User: A tryptophan sits on the β-sheet of my target, the outer membrane protein assembly factor BamE from Bradyrhizobium. What suits the surface around it?

Target: MATRFSLGAFAGRFEETRLGAVREAVGEGSIRHQGDAGDSIYWLCYRRAQHRLWVVSSGEMGGPDHLVTEIVEELTEKDAGASADCAIIPEKFSPVVLDSKLHLGMSRQEVITALGPPSKSEAAQIVYSHEGKLADGFDETAWLILGFGGDKLVSMRGRKTTSN

Starting 81-residue minibinder: MRDDIDEAVEEFREILEENDDARPGFLAEIELDFVDDDGNEYEAIFFFMVKKNGDISFMYRRRDADDDFIPASRERKIRLN

This is the structural model for those sequences.
Amino acid sequence: MATRFSLGAFAGRFEETRLGAVREAVGEGSIRHQGDAGDSIYWLCYRRAQHRLWVVSSGEMGGPDHLVTEIVEELTEKDAGASADCAIIPEKFSPVVLDSKLHLGMSRQEVITALGPPSKSEAAQIVYSHEGKLADGFDETAWLILGFGGDKLVSMRGRKTTSN
Amino acid sequence: MRDDIDEAVEEFREILEENDDARPGFLAEIELDFVDDDGNEYEAIFFFMVKKNGDISFMYRRRDADDDFIPASRERKIRLN
Repeated sequence: MATRFSLGAFAGRFEETRLGAVREAVGEGSIRHQGDAGDSIYWLCYRRAQHRLWVVSSGEMGGPDHLVTEIVEELTEKDAGASADCAIIPEKFSPVVLDSKLHLGMSRQEVITALGPPSKSEAAQIVYSHEGKLADGFDETAWLILGFGGDKLVSMRGRKTTSN
Repeated sequence: MRDDIDEAVEEFREILEENDDARPGFLAEIELDFVDDDGNEYEAIFFFMVKKNGDISFMYRRRDADDDFIPASRERKIRLN
């Protein structure tokens, strides 16, 4: 869960794919930055039609390598417009898929069938979470926050981080 | 920006302290208004979740000038009283 992602044919893995590799593959966008040492967030923002996509690097693993720790995709009611800090992403990098299974537009039942019972379920949102132990005393945390408009997945946020 | 995060975490701590049933998976969405160093007002939306080990995981977004909120995420330890 929250292990792999893809942008069309571009395959990535959380905490392994560099943010710069995504930028190089897409050919568009500028890596943005907020915060300071030890608390920095780097990201790329993309848009296309009613889709907005963030590829995010934060936490300890975000340093010089800017490893991707989070993917967020959302549908909006209208085009994000030219005023966003988000570059237009070529259509060939659609669809965005998490863990080879999850993509926007899925029904709630399709999500549950693909991923199993959620960790928490509410009217407009379901959450999947995983916590695990790694070698050398490190902990991993992975989670998906999935937002629904009606019976369609309109927002998905996947994150995986390793901490000591 | 760090001050904004610290304020949001404290608000979430207060929610946890007032909710005896808060357990792993408890989710809260908190919207806060802040002022940046240039005096511009902005909104931030935080999503907090309690992990099994008692820590919180949170994601937040803030509205840039003409854009949608920028997502980011962090983890923090929170002591439960």

Advisor: That is the target's Trp143. Every structure and binding change here is a computed prediction, unconfirmed by measurement. Mutated residues are the binder's and the partners they touch are the target's. Each candidate is compared with the baseline, the best design so far.

User: Leu27 grazes Lys120, Lys52 holds Glu131, Met59 rests on Trp143, Ile145 and Arg157, and Pro71 on Trp54, Val56 and Val72. Would L27F+K52R+M59L+P71D lose grip?

Advisor: Yes, its predicted grip loosens, with no reliable pose. Putting aspartate's charge against a hydrophobic patch is one possible cause.

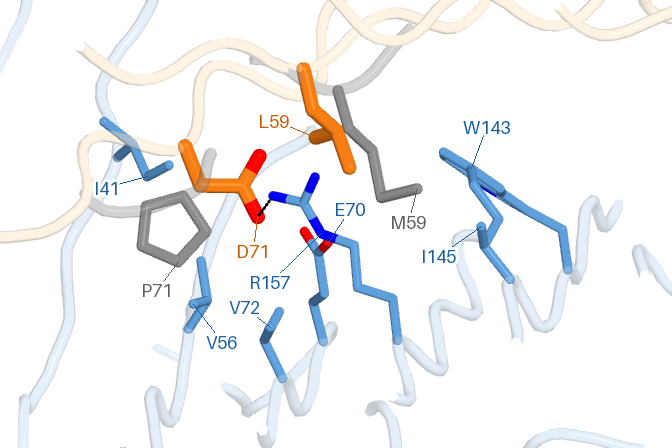
M59L and P71D near target Trp143 and Val56, with old side chains gray, new ones orange and target residues blue. Here and below, any dashes link polar atoms that lie close in one sampled model; the text goes by what most predictions agree on, which may be fewer bonds.

User: Does F47K+M59N+R74F+E75D represent an improvement? Phe47 has no steady partner, Met59 covers Trp143, Arg74 pairs with Asp39, and Glu75 hydrogen-bonds to Thr161.

Advisor: No, a predicted regression, and its placement is uncertain. Losing both methionine's nonpolar surface and arginine's charge may contribute.

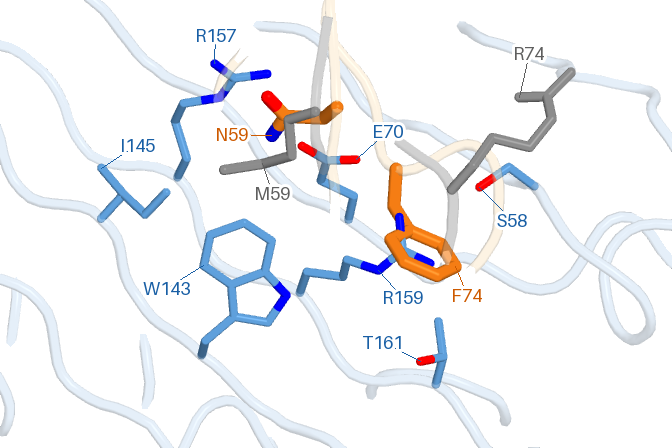
M59N and R74F laid onto the earlier pose, near target Trp143, Ile145 and Arg159.

User: Loop residue Asn53 has no steady contact, while Arg74 touches Asp39 and Ile41. Should I expect N53R+R74K to boost binding?

Advisor: No, expect no change. Lys74 keeps the Asp39 salt bridge but loses the backbone hydrogen bond and Ile41. Arg53 pairs with Asp139, perhaps compensating.

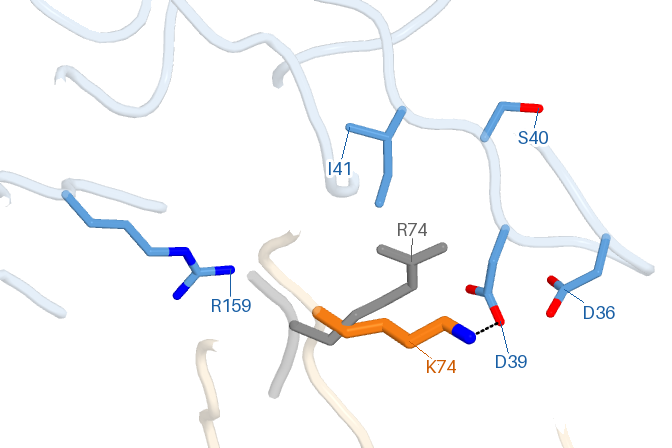
R74K near target Asp39 and Ile41.

User: Tyr60 brushes Ile41 and Arg157, and Asp68 pairs with Arg52. Is Y60F+D68N an improvement over the baseline?

Advisor: No, it is predicted to be on par. Phe60 makes a backbone hydrogen bond to Arg157, Asn68 lies against Ala84, and binder Glu75 loses its bond to Thr161. The Arg52 salt bridge seems dispensable.

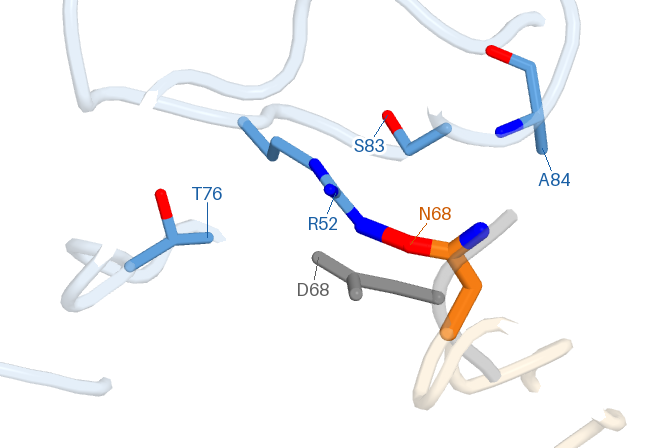
D68N near target Arg52 and Ala84.

User: Arg61 pairs with Glu74, Asp67 has no steady partner, Pro71 meets Trp54 and Val56, and Glu75 bonds to Thr161. Does R61L+D67G+P71R+E75Y improve or worsen binding?

Advisor: It worsens predicted binding, leaving no dependable pose. Again a charge replaces proline at a hydrophobic patch, though the other mutations could matter too.

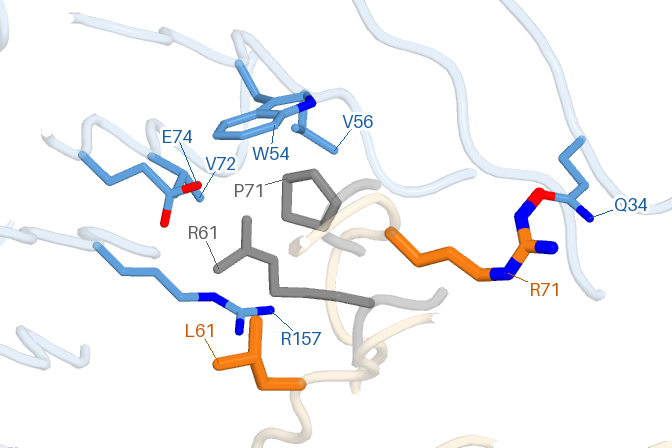
P71R and R61L near target Trp54, Val56 and Glu74.

User: Met49 leans on Trp143, Ile70 on Trp43, and Arg74 on Asp39, while Asp67 is free. Would M49K+D67G+I70L+R74Q lose grip?

Advisor: No, the modelled grip holds. Lys49 still lies on Trp143 and reaches Ser129 and Glu131, possibly offsetting Leu70's lost contact and Gln74 keeping only a hydrogen bond to Asp39.

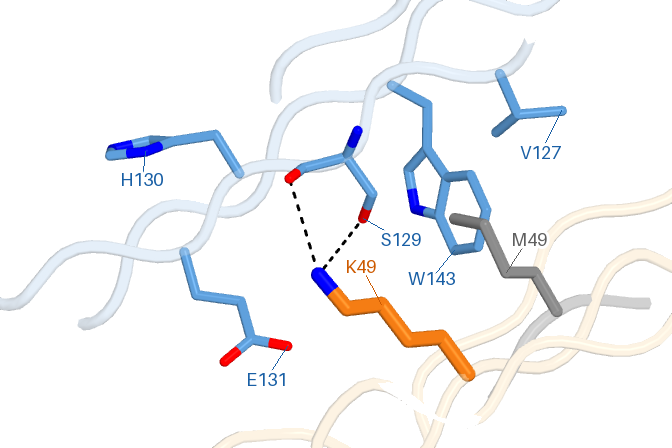
M49K near target Ser129, Glu131 and Trp143.

User: Does I5T+S57A+M59F+R62F represent an improvement? Helical Ile5 has no partner, Ser57 hydrogen-bonds to Trp143, Met59 packs against it, and Arg62 skims Gln34.

Advisor: No, predicted binding is neither better nor worse. Phe59 retains methionine's partners and adds Arg159, which may balance the hydrogen bond Ala57 cannot make.

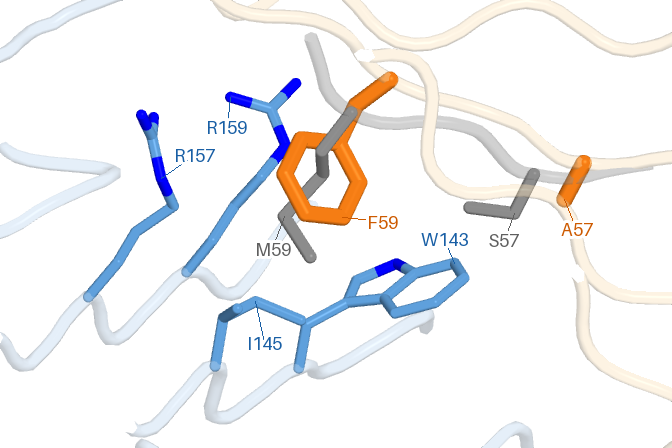
M59F and S57A near target Trp143 and Arg159, with the old binder laid onto the new pose.

User: Met49 touches Trp143, Tyr60 grazes Arg157, Ser73 bonds to Glu70 and Arg159, and Glu75 to Thr161. Should I expect a boost from M49L+Y60W+S73Q+E75W?

Advisor: No, expect a decline, with no convincing pose. Two bulky tryptophans and a longer side chain at 73 may crowd the interface.

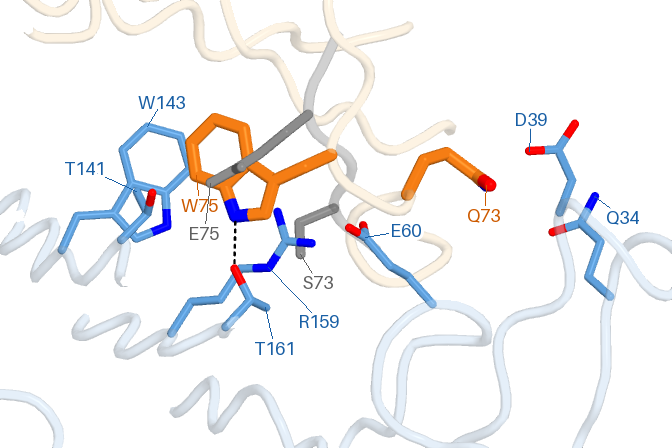
S73Q and E75W near target Arg159 and Thr161.

User: Arg2 forms a salt bridge with Asp39, and Phe69 just reaches Trp54. Is R2L+F69V an improvement over the baseline?

Advisor: No, a predicted step backward, without a settled pose. Leucine cannot pair with aspartate, and valine has less reach, so either might be responsible.

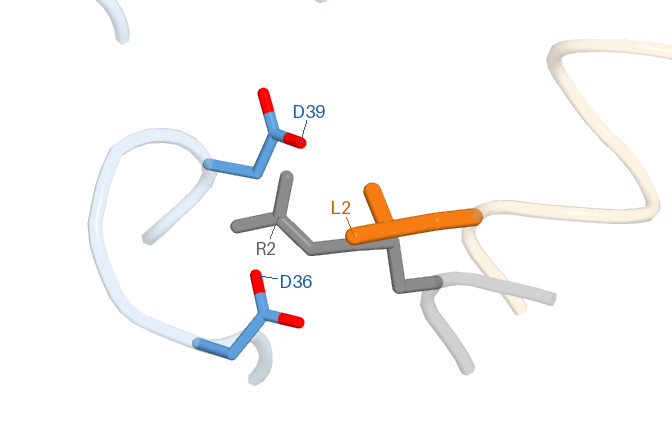
R2L near target Asp36 and Asp39.

User: On the binder's strands, Leu27 grazes Lys120 and Arg61 pairs with Glu74. Can you tell me whether L27I+R61H improves or worsens binding?

Advisor: It greatly improves predicted binding and becomes the baseline. Ile27 settles against Ser119 and Lys120. His61 packs against and hydrogen-bonds to Arg157, while binder Arg63 takes over Glu74. Isoleucine suits strands, and a mostly neutral histidine may suit an arginine neighbor better than another positive charge does. Neither mutation is tested alone.

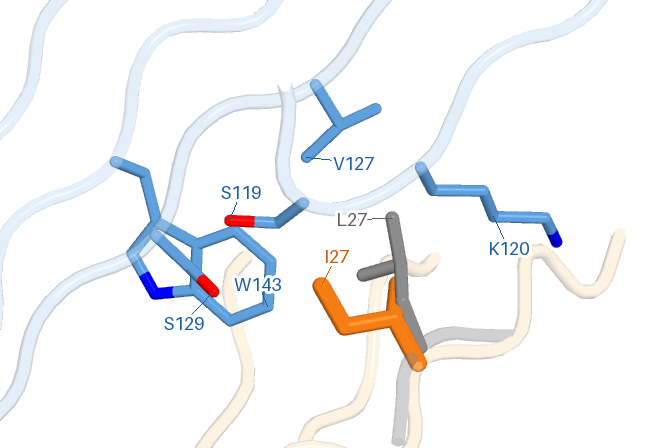
L27I near target Ser119 and Lys120, with the old binder laid onto the new pose.

User: Now Glu29 sits near like-charged Glu122, Phe48 brushes Trp143, Lys52 holds Glu131, and Arg74 pairs with Asp39. Would E29A+F48W+K52Y+R74Y lose grip?

Advisor: Yes, its predicted grip loosens sharply, and no clear pose emerges. Replacing two positive residues beside target acids may outweigh any relief at 29.

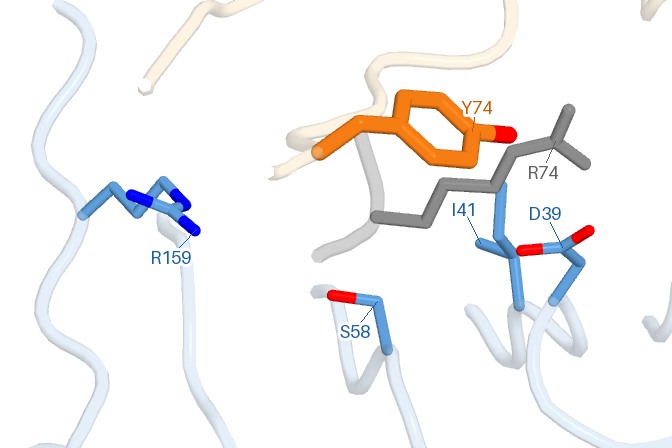
R74Y near target Asp39 and Ile41.

User: Does E29S+R62A+D67K+R74I represent an improvement? Glu29 is near Glu122, Arg62 skims Gln34, Asp67 skims Lys78, and Arg74 pairs with Asp39.

Advisor: No, a large predicted regression, with no trustworthy pose. Isoleucine offers Asp39 no polar partner, and Lys67 could repel Lys78.

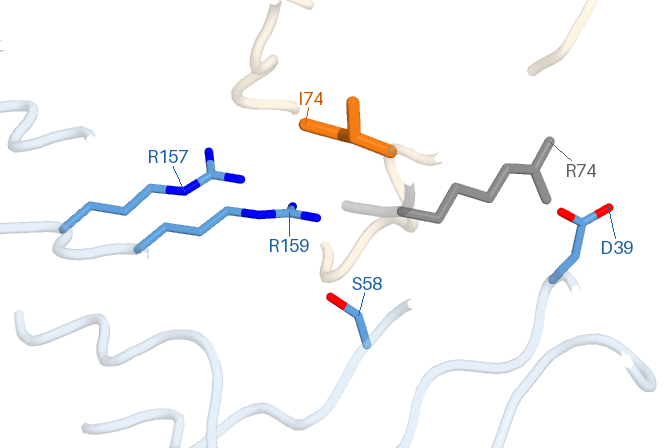
R74I near target Asp39 and Ser58.

User: Ile27 meets Ser119 and Lys120, Met59 spans Trp143, Ile145, Arg157 and Arg159, Asp68 pairs with Lys78, and Ser73 bonds to Glu70 and both arginines. Should I expect I27S+M59F+D68A+S73G to boost binding?

Advisor: No, expect a steep decline. Ser27 shifts to Trp143, Phe59 loses Ile145 and Arg157, and the polar links at 68 and 73 vanish. Binder Phe47 also leaves Gln125 and Val127, suggesting a poorer fit between the sheets.

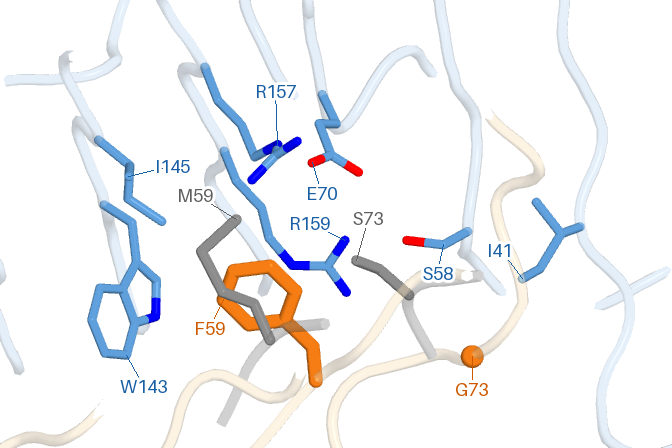
M59F and S73G near target Glu70, Trp143 and Arg159.

User: Helical Glu10 has no steady contact, and Met59 covers that same patch around Trp143. Is E10D+M59F an improvement over the baseline?

Advisor: No, a big predicted step backward. Asp10 stays off the target, and Phe59 loses Arg157, as does binder Tyr60's backbone. Binder Phe47 again leaves Gln125 and Val127. The ring may fit poorly among these neighbors, though aspartate could also weaken the helix.

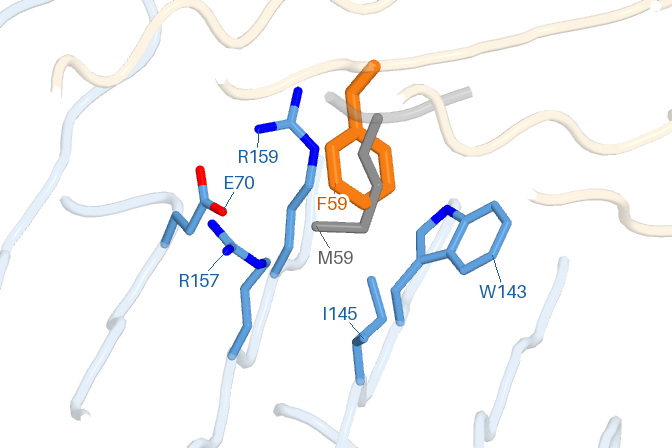
M59F near target Trp143, Ile145 and Arg157.

User: Phe47 covers Gln125, Val127, Trp143 and Ile145, Met59 also meets Trp143, Tyr60's backbone bonds to Arg157, and Ser73 to Glu70 and the arginines. Does F47Y+M59F+Y60N+S73G improve or worsen binding?

Advisor: It improves predicted binding, and all four mutations enter the baseline. Phe59 now keeps all of methionine's partners, Tyr47 rests on Trp143 and Ile145, and binder Ile27 gains Val127. Asn60 and Gly73 make only glancing contact. Since M59F and S73G also appear in a much weaker candidate, their value probably depends on their neighbors; the contacts don't fully explain the gain.

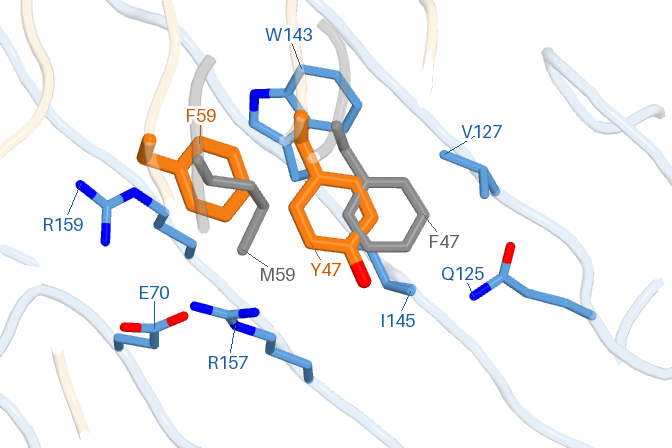
M59F and F47Y near target Trp143, Ile145 and Arg157.

User: Glu29 grazes Lys120 and Gln125, Glu75 bonds to Thr161, Arg76 pairs with Asp39, and Lys77 engages Asp139 and Ser163. Would E29L+E75P+R76Q+K77Y lose grip?

Advisor: Yes, the modelled grip loosens. Tyr77 keeps Ser163 and Pro75 touches Thr161, but both salt bridges and the Thr161 hydrogen bond disappear, which probably explains the drop.

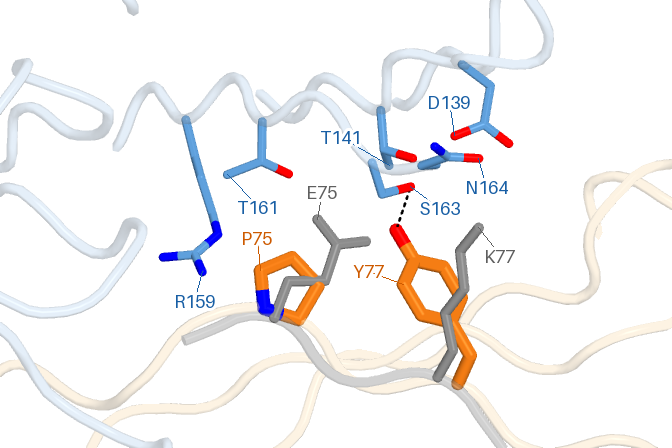
K77Y and E75P near target Asp139, Thr161 and Ser163.

User: Does F59L+K77H represent an improvement? Phe59 spans Trp143, Ile145, Arg157 and Arg159, and Lys77 engages Asp139 and Ser163.

Advisor: No, a large predicted regression, with its placement unresolved. Leucine may underfill the patch, and histidine is shorter than lysine and mostly uncharged.

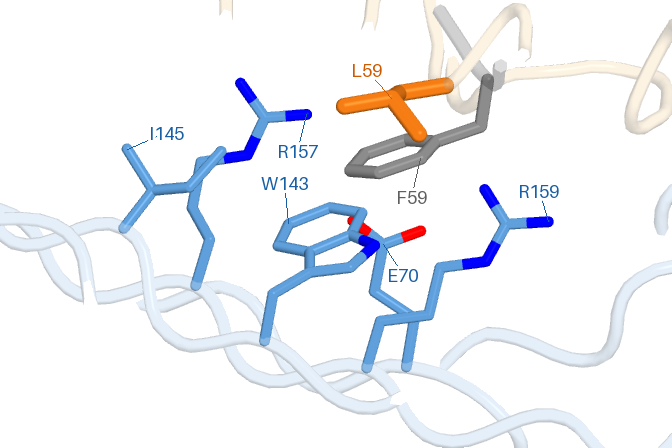
F59L near target Trp143, Ile145 and Arg159.

User: Which design is best overall, and what does this target want?

Advisor: The best carries L27I+F47Y+M59F+Y60N+R61H+S73G, with a confidently modelled interface and predicted binding far better than at the start.

Final sequence: MRDDIDEAVEEFREILEENDDARPGFIAEIELDFVDDDGNEYEAIFYFMVKKNGDISFFNHRRDADDDFIPAGRERKIRLN

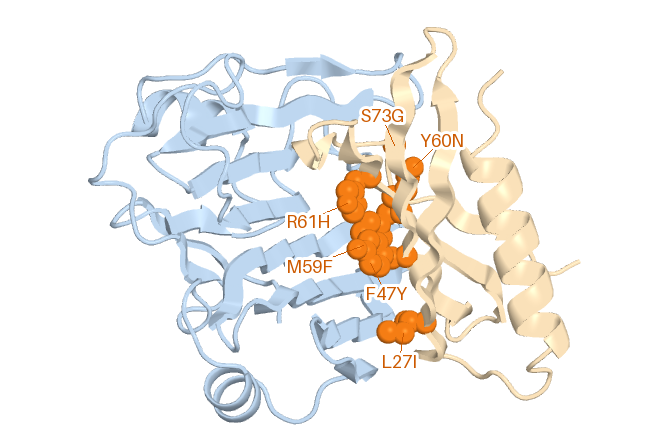
The final complex, with the target pale blue, the binder pale orange and mutated side chains as orange spheres.

The predictions favor covering target Trp143 and its neighbors with binder Ile27, Tyr47, Met49 and Phe59, with His61 against target Arg157. Position 59 takes methionine or, in the right surroundings, phenylalanine. Binder Phe69 and Pro71 cover the hydrophobic patch around target Trp54 and Val56.

At the rim, they favor positive side chains near target acids: binder Lys51 and Lys52 by Glu131, Arg63 by Glu74, Arg76 by Asp39, and Lys77 by Asp139. Binder Glu75 supplies a hydrogen bond to target Thr161.

They lean against leucine or asparagine at binder position 59, charges at 71, hydrophobic or aromatic residues at 74, and replacing Glu75 or Lys77. Those cautions all come from combined mutations, so each remains an inference.